A tryptophan, the only one at this site, sits on a strand of a DUF6907 domain-containing protein from Streptomyces, and a nanobody's loops gather around it. Every effect described here rests on how a structure prediction model scored the modelled interface; neither the structures nor the outcomes were measured.

Target, DUF6907 domain-containing protein: MTARTVSIETSDHGTVEVPEPAWCTGAAHPDGVERDAIAHTGPTINVMADTERGPRRLLELLLWADAFPTPANRHGDAVYVAVQLLDGDYFGYDVTGLDGLAADLLEAAGRVRYMARRLAVENRGGDR

Starting nanobody: QVQLVESGGGSVQAGGSLRLSCAASGSGYIRVLMGWYRQAPGKQRELVAAIRFRGGTRYADFVKGRFTISRDNAKNTVYLQMNSLKPEDTAVYYCKANAFRARGEPELSEYWGQGTQVTVSS

Predicted starting complex, target first:
């Protein structure tokens, strides 16, 4: 991780050198952008659900970090996960936030399973 | 495609305040950096303030604590609170977004609003 840097020609600060994490795809640091907009992005992870109208995206997740200078001069965690829910906006999650999201999804799965069992009972049409 | 719509500009006397808003639309984008630029007649466009997706802010030196940029991610809106306005703040103020599309062909692109006039009279 610490052995690799990339040179990027910015629109406002000339050419800058930034460390590049091993997970970075390079897609968020093309030449010609403002220095403050340069970022590192990981590959996307997509969680899909089948529907009667075909697959729909429930979640999209990717690692994200601002690429603007080394973190030595920054406070807090510079690497996070960007998450999109149901084709809405993206939100940034740290570790605690992702653990909370995971807990919420587990609860939701339980609620869906409850409804499946209830539906099975309703479709049998008898006292149970 | 991201679209940006500014509002909140207008005329005010020196020492007054205005709040600019920039509403962003377009799904499927991470708005990595949003900000405000201004252009006075005969001058080049210059950065006023910028805010990152996670809230880190930067200000031009001339702001000197008079302006505050903030972001409401639930509304996809960025605000510029301008206090203690001076005649030299008179300019067209433009919203800018640097936005990353993750799906399809990944791309980091820039988008501009149409601008909103701010006029500060003595």
């Amino acid at each position: 991780m610490t052995a690799r840097t990339v040179s990027i020609e910015t629109s406002d600060h000339g050419t800058v050198e930034v460390p590049e994490p091993a997970w970075c795809t390079g897609a968020a640091h093309p030449d010609g952008v403002e220095r403050d907009a340069i970022a590192h992005t990981g590959p996307t992870i997509n969680v899909m659900a089948d529907t009667e109208r075909g697959p729909r995206r429930l979640l999209e997740l990717l690692l994200w970090a601002d690429a603007f200078p080394t973190p030595a001069n920054r406070h807090g965690d510079a690497v996070y996960v960007a998450v999109q829910l149901l084709d809405g906006d993206y939100f940034g999650y740290d570790v605690t936030g992702l653990d909370g999201l995971a807990a919420d999804l587990l609860e939701a799965a339980g609620r869906v399973r409850y409804m499946a069992r209830r539906l099975a009972v309703e479709n049998r049409g008898g006292d149970r | 495609q991201v679209q940006l719509v500014e509002s909140g500009g207008g005329s005010v006397q020196a020492g007054g305040s205005l709040r600019l808003s920039c509403a962003a639309s377009g799904s499927g984008y991470i708005r990595v950096l949003m900000g405000w630029y201004r252009q006075a007649p005969g001058k080049q466009r210059e950065l006023v303030a910028a805010i990152r997706f996670r809230g880190g802010t930067r200000y031009a030196d001339f702001v000197k604590g008079r302006f505050t940029i903030s972001r409401d991610n639930a509304k996809n809106t960025v605000y510029l609170q301008m206090n203690s306005l001076k005649p030299e703040d008179t300019a067209v103020y433009y919203c800018k977004a640097n936005a990353f599309r993750a799906r399809g062909e990944p791309e980091l692109s820039e988008y501009w609003g149409q601008g909103t006039q701010v006029t500060v009279s003595s």

Residues are numbered sequentially along each chain shown, so the nanobody numbers follow no antibody scheme.

The tryptophan is target W64. In the starting model, binder I30 and V32 from CDR1 and F100 from CDR3 rested against it. Nearby, binder F53 in CDR2 lay over target Y80, Y90, F91 and G92. A second region was acidic: target E34 and D36 faced binder R52, R58 and K96. At a third, mixed in charge, binder R103 paired with target E60 and D87 while sitting close to the like-charged target R57. Each step below was compared with the baseline, the best design so far.

## Step 1: N98Y

Binder N98, in CDR3, hydrogen-bonded to target E34 and touched A37. The change replaced its small polar side chain with a large aromatic one that keeps a polar group.

The sequence containing N98Y was predicted to bind the target more tightly, and it became the baseline. Y98 lay against target V33, E34 and A37, and its side chain hydrogen-bonded to the backbone of E34. The likely gain was extra contact area without loss of polarity.

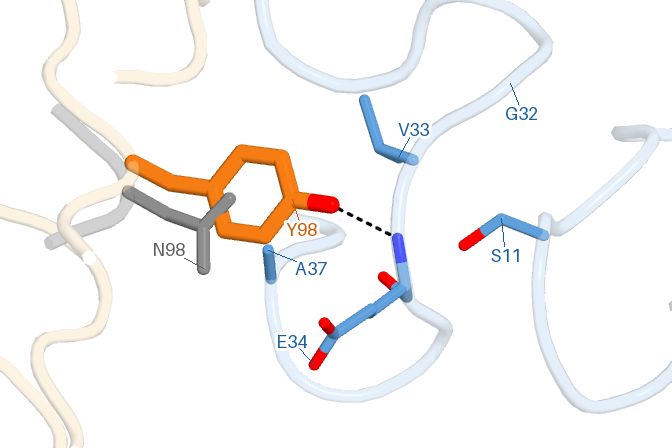
N98Y, with the old side chain in gray, the new one in orange and target residues, including V33, E34 and A37, in blue. Here and below, any dashes link polar atoms that lie close in one sampled model; the description keeps to bonds found in a majority of the models.

## Step 2: V32W+F100W+A102L

Three changes enlarged side chains. Binder V32 touched target A37 and W64; F100 touched A27, A28, T41 and W64; A102 made only slight contact with T44, E60, L62 and Y90.

The complex formed by the target and the binder bearing V32W+F100W+A102L was predicted to be far looser than with the baseline, which stayed in place. W32 reached I38 and A39 as well, and L102 settled on E60, L62 and Y90, but W100 lost T41 and binder R103 lost its salt bridge with E60. The added bulk may have displaced neighbors; the changes cannot be judged separately.

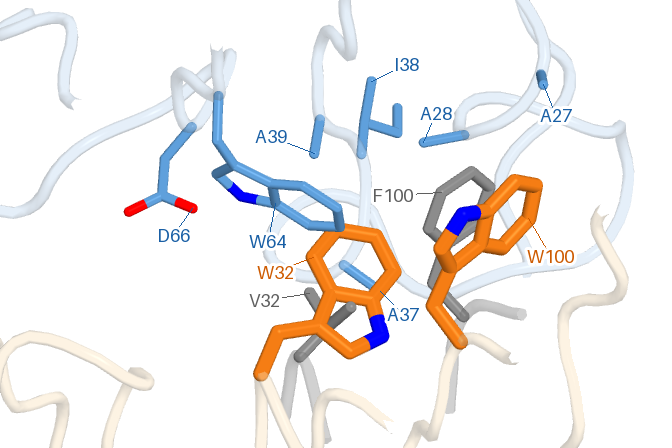
V32W and F100W beside target residues including A27, A37, A39 and W64.

## Step 3: L33R+F53Y+P106F

Binder L33 in CDR1 touched target D36 and A37. F53 covered Y80, Y90 and F91, and P106 in CDR3 lay at the edge of A27.

In the model, the L33R+F53Y+P106F variant of the binder engaged the target far less strongly than the baseline did, so the baseline was kept. R33 gained a salt bridge with E34, and the side chain of Y53 hydrogen-bonded to the backbone of G92. Yet the whole binder shifted, and V32, R58 and F100 each lost a contact. New polar bonds apparently did not repay that disturbance, whichever change caused it.

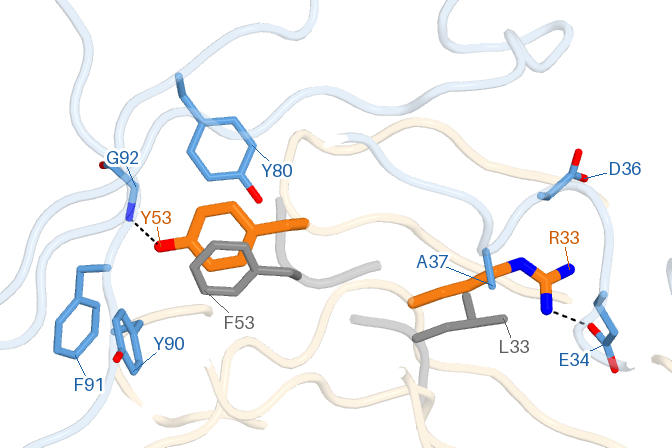
L33R and F53Y beside target residues including E34, D36, Y80 and F91.

## Step 4: I30F+R52K+F100Y

Binder I30 touched target W64 and Y90. R52 in CDR2 formed salt bridges with D36 and D66, hydrogen-bonded to the backbone of D36 and F68, and touched T70. F100 sat among A27, A28, T41 and W64.

Assuming the binder acquired I30F+R52K+F100Y, the complex was predicted to be much less stable, and the baseline stood. The model did not place this variant with confidence, so there are no new contacts to interpret and no way to assign blame among the three.

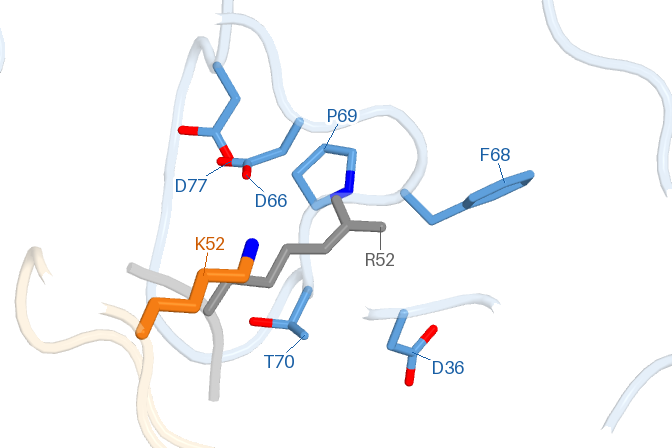
R52K beside target residues including D36, D66, F68 and T70.

## Step 5: G28M+Y29H+R103G

Binder G28 and Y29, in CDR1, made only marginal contact, G28 with target Q84 and Y90, Y29 with Y90. R103 did more: a salt bridge with E60, a hydrogen bond to Q84, and contact with R57 despite the matching charge.

By prediction, G28M+Y29H+R103G made the nanobody bind the target worse, and the baseline was retained. M28 and H29 still only grazed the surface, while G103 kept little more than a trace of contact with E60. Losing the arginine's bonds may have contributed, but the three changes were not separated.

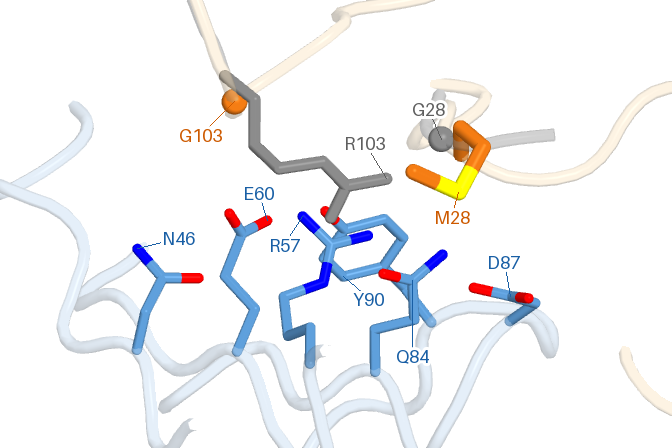
G28M and R103G beside target residues including R57, E60, Q84 and Y90.

## Step 6: G28K+Y98F+R103S

This step again altered binder G28 and R103, whose contacts were as in step 5. It also removed the hydroxyl of Y98, whose side chain hydrogen-bonded to the backbone of target E34.

Next to the baseline, the G28K+Y98F+R103S variant was predicted to bind the target far worse, and it was set aside. Its placement was too uncertain to show what the new side chains did, so the contacts offer no explanation.

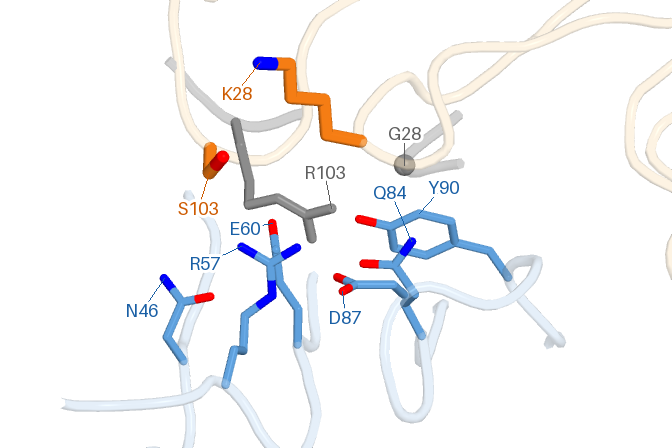
G28K and R103S beside target residues including R57, E60, Q84 and D87.

## Step 7: I30T+R54F+A102R

Binder I30 touched target W64 and Y90, R54 in CDR2 lay against Y80, and A102 had slight contact with T44, E60, L62 and Y90.

The sequence containing I30T+R54F+A102R was predicted to bind the target much more loosely, leaving the baseline as it was. Here too the model gave no dependable arrangement. A smaller, more polar threonine might suit the W64 surface poorly, but this combination cannot show it.

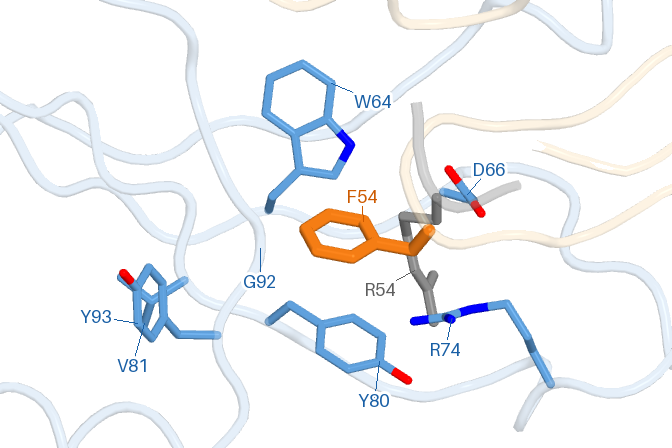
R54F beside target residues including W64, D66, Y80 and G92.

## Step 8: R52K+R54G+F100Y

R52K and F100Y returned, now with R54G. The baseline contacts were those already described: binder R52 with D36, D66, F68 and T70, R54 with Y80, and F100 with A27, A28, T41 and W64.

The complex formed by the target and the binder bearing R52K+R54G+F100Y was predicted to be tighter than with the baseline, and all three changes were carried forward with N98Y. K52 kept its salt bridge with D36 and its bond to the backbone of F68 but gave up D66. G54 hydrogen-bonded to Y80 through its own backbone. Y100 kept its predecessor's contacts and added a hydrogen bond to T41, a plausible part of the gain, though the credit remains shared.

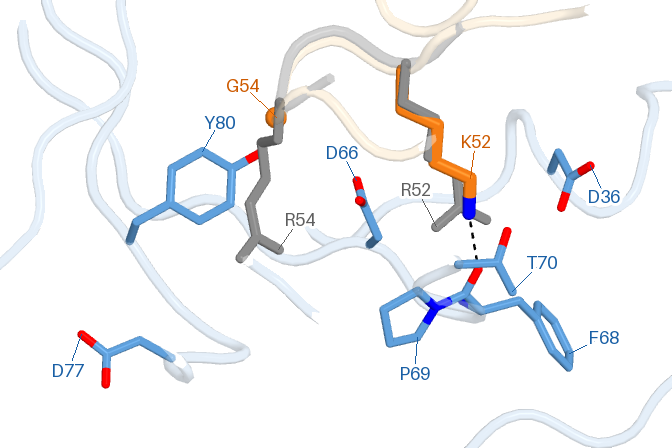
R52K and R54G beside target residues including D36, D66, F68 and Y80.

## Step 9: Y98K

Binder Y98 touched target V33, E34 and A37 and bonded to the backbone of E34. Lysine offered a positive charge beside that acid.

In the model, the Y98K variant engaged the target less strongly than the baseline did, so Y98 remained. K98 did form a salt bridge with E34, but it lost V33, and binder Y37 lost its own hydrogen bond to E34. The charge probably did not make up for the lost aromatic contact.

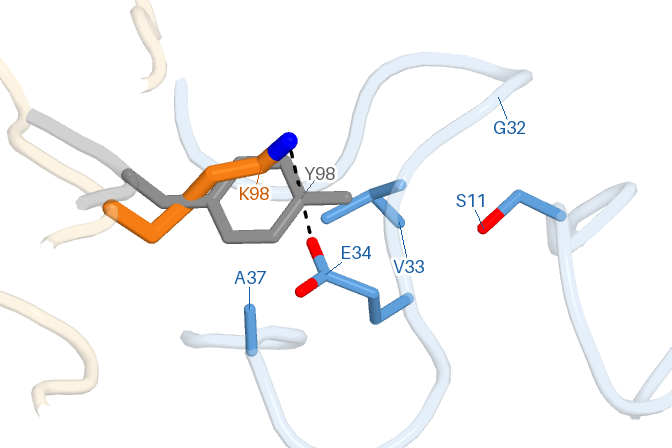
Y98K beside target residues including V33, E34 and A37.

## Step 10: I30F

Binder I30 lay against target L62, W64 and Y90. This change tested a larger, aromatic side chain there by itself.

Assuming the binder acquired I30F, the complex was predicted to be much less stable, and I30 was kept. F30 touched A82 but lost L62; binder F53 moved off W64 and A82, and K52 lost its salt bridge with D36. The larger ring probably fitted poorly among its neighbors.

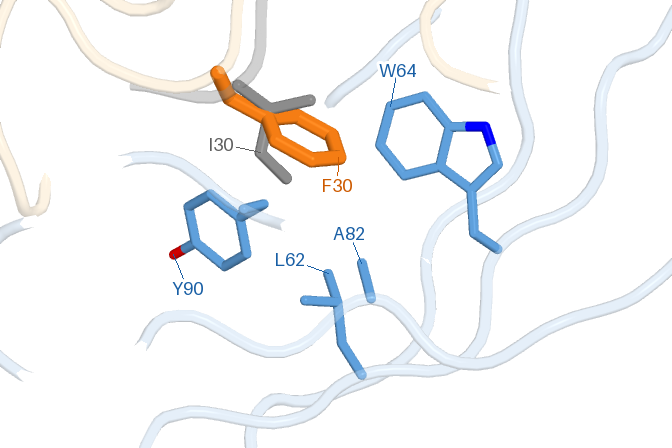
I30F beside target L62, W64, A82 and Y90.

## Step 11: Y100F

Binder Y100 touched target A27, A28, T41 and W64 and hydrogen-bonded to T41. The change removed only its hydroxyl.

By prediction, Y100F made the nanobody bind the target worse, so the tyrosine stayed. F100 kept A27, A28 and T41 but lost the hydrogen bond and the contact with W64. The hydroxyl's polar bond likely mattered.

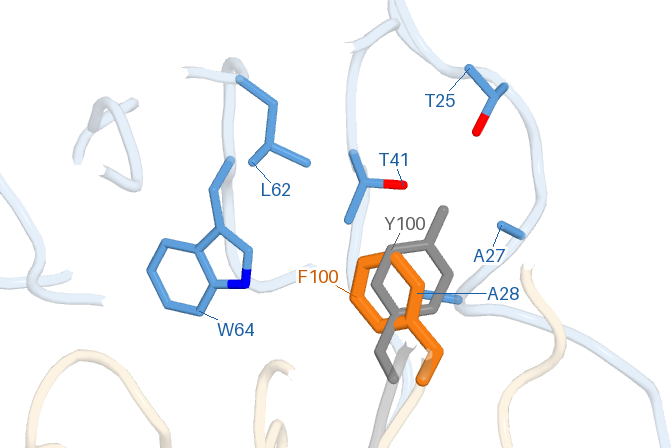
Y100F beside target residues including A27, A28, T41 and W64.

## Step 12: R103G

Binder R103 held a salt bridge with target E60 and hydrogen bonds to Q84 and Y90, with R57 close by. Here its removal was tested alone.

Next to the baseline, the R103G variant was predicted to bind the target about equally well; the baseline kept its arginine. Nearly all those contacts vanished. Relief from the like charge of R57 may have offset their loss.

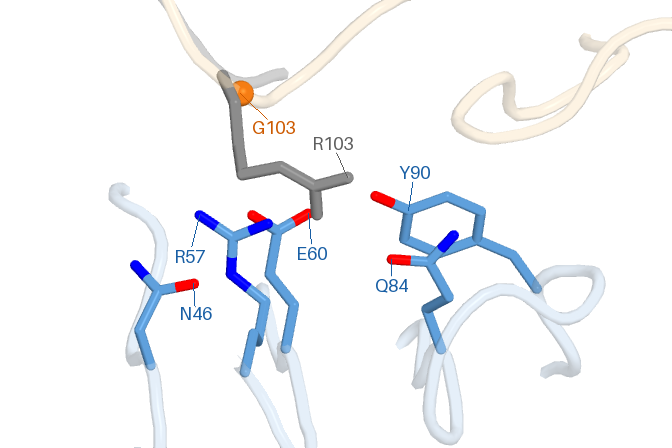
R103G beside target residues including R57, E60, Q84 and Y90.

## Step 13: S27P

The side chain of binder S27, in CDR1, hydrogen-bonded to the backbone of target D87. Proline cannot make that side-chain bond.

The sequence containing S27P was predicted to bind the target with about the same tightness, and S27 was kept. P27 merely brushed D87, so the lost bond was probably worth little.

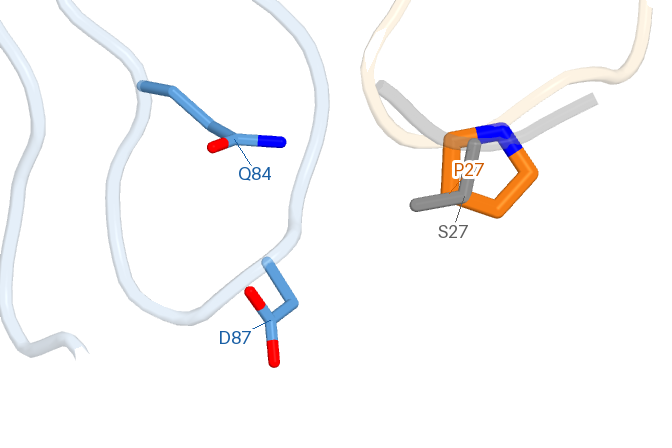
S27P beside target Q84 and D87.

## Step 14: T57A

Binder T57, in CDR2, made only fleeting contact with target T70.

The complex formed by the target and the binder bearing T57A was predicted to be looser than with the baseline, and T57 stayed. A57 had no lasting contact with the target, but so little was lost that the contacts do not explain the result.

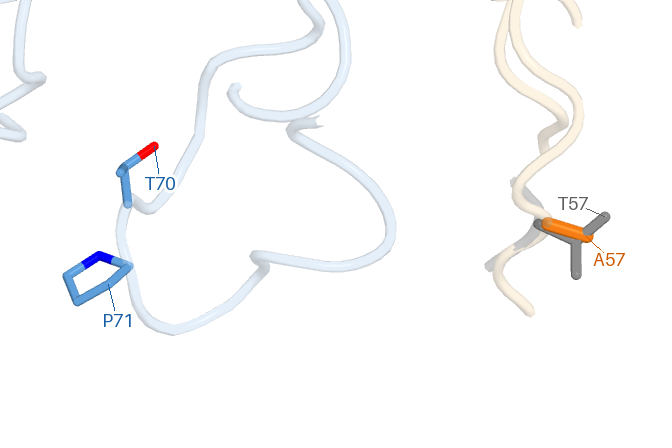
T57A beside target T70 and P71.

## Step 15: Y98V

This change put a small, greasy side chain where binder Y98 touched target V33, E34 and A37 and bonded to the backbone of E34.

In the model, the Y98V variant engaged the target less strongly than the baseline did, and Y98 was retained. V98 touched only A37, and binder Y37 lost contact with E34. Valine probably lacked both the reach and the polar group.

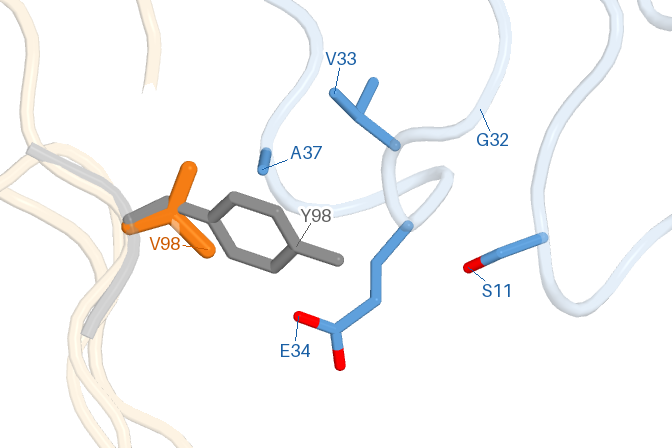
Y98V beside target residues including V33, E34 and A37.

## Step 16: I30L+G54R+R103G

Binder I30 touched target L62, W64 and Y90; G54 made its backbone bond to Y80; R103 bonded with E60, Q84 and Y90.

Assuming the binder acquired I30L+G54R+R103G, the complex was predicted to be less stable, and the baseline stood. L30 lost L62, R54 touched Y80 and G92 without the backbone bond, and G103 retained little. R103G alone had made almost no difference, so the other two changes, singly or together, are the likelier cause.

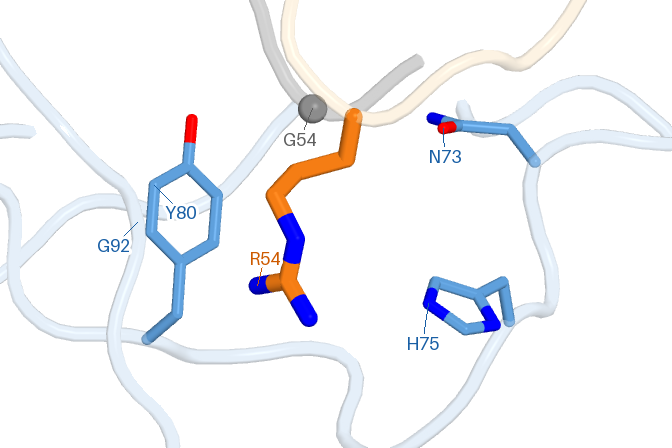
G54R beside target residues including Y80 and G92.

The best design overall carried N98Y+R52K+R54G+F100Y, and its predicted binding was far better than the starting nanobody's. The model held its interface with moderate confidence.

Final nanobody: QVQLVESGGGSVQAGGSLRLSCAASGSGYIRVLMGWYRQAPGKQRELVAAIKFGGGTRYADFVKGRFTISRDNAKNTVYLQMNSLKPEDTAVYYCKAYAYRARGEPELSEYWGQGTQVTVSS

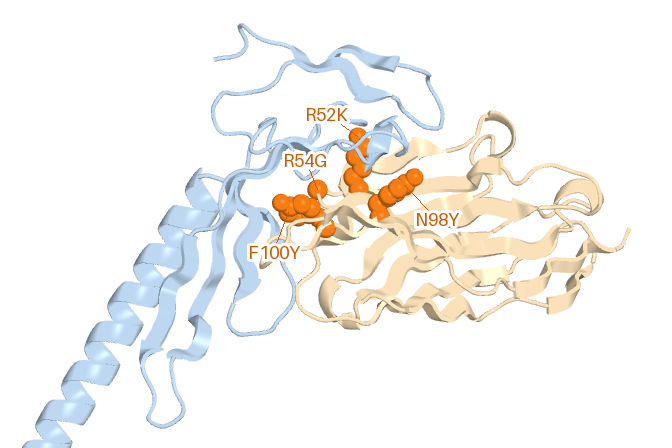
The whole final complex, with the target in pale blue, the binder in pale orange and the side chains that differ from the start as orange spheres.

## What this target wants from a binder

The predictions favor tyrosine at binder positions 98 and 100. At 98 it combines broad contact with V33, E34 and A37 and a bond to the backbone of E34; lysine and valine each did worse alone. At 100 it suits the pocket of A27, A28, T41 and W64, where losing the hydroxyl was costly.

Position 30 favors isoleucine against L62, W64 and Y90. Phenylalanine alone was far worse there, while leucine and threonine were tried only in losing combinations. Around it, V32, L33 and F53 supply mostly nonpolar contact, and their replacements also failed only in company.

Facing D36, a positive side chain at 52 is favored, and lysine served well in the final design. Glycine at 54 came with it, so its own value is unproven. R58 and K96 add positive charge toward D36 and E34.

R103 and S27 look open to change: each lost its bonds at almost no predicted cost. T57 is better left alone, for reasons the contacts do not reveal. Above all, the predictions caution against adding bulk beside W64, or trading tyrosine's contact for charge at 98.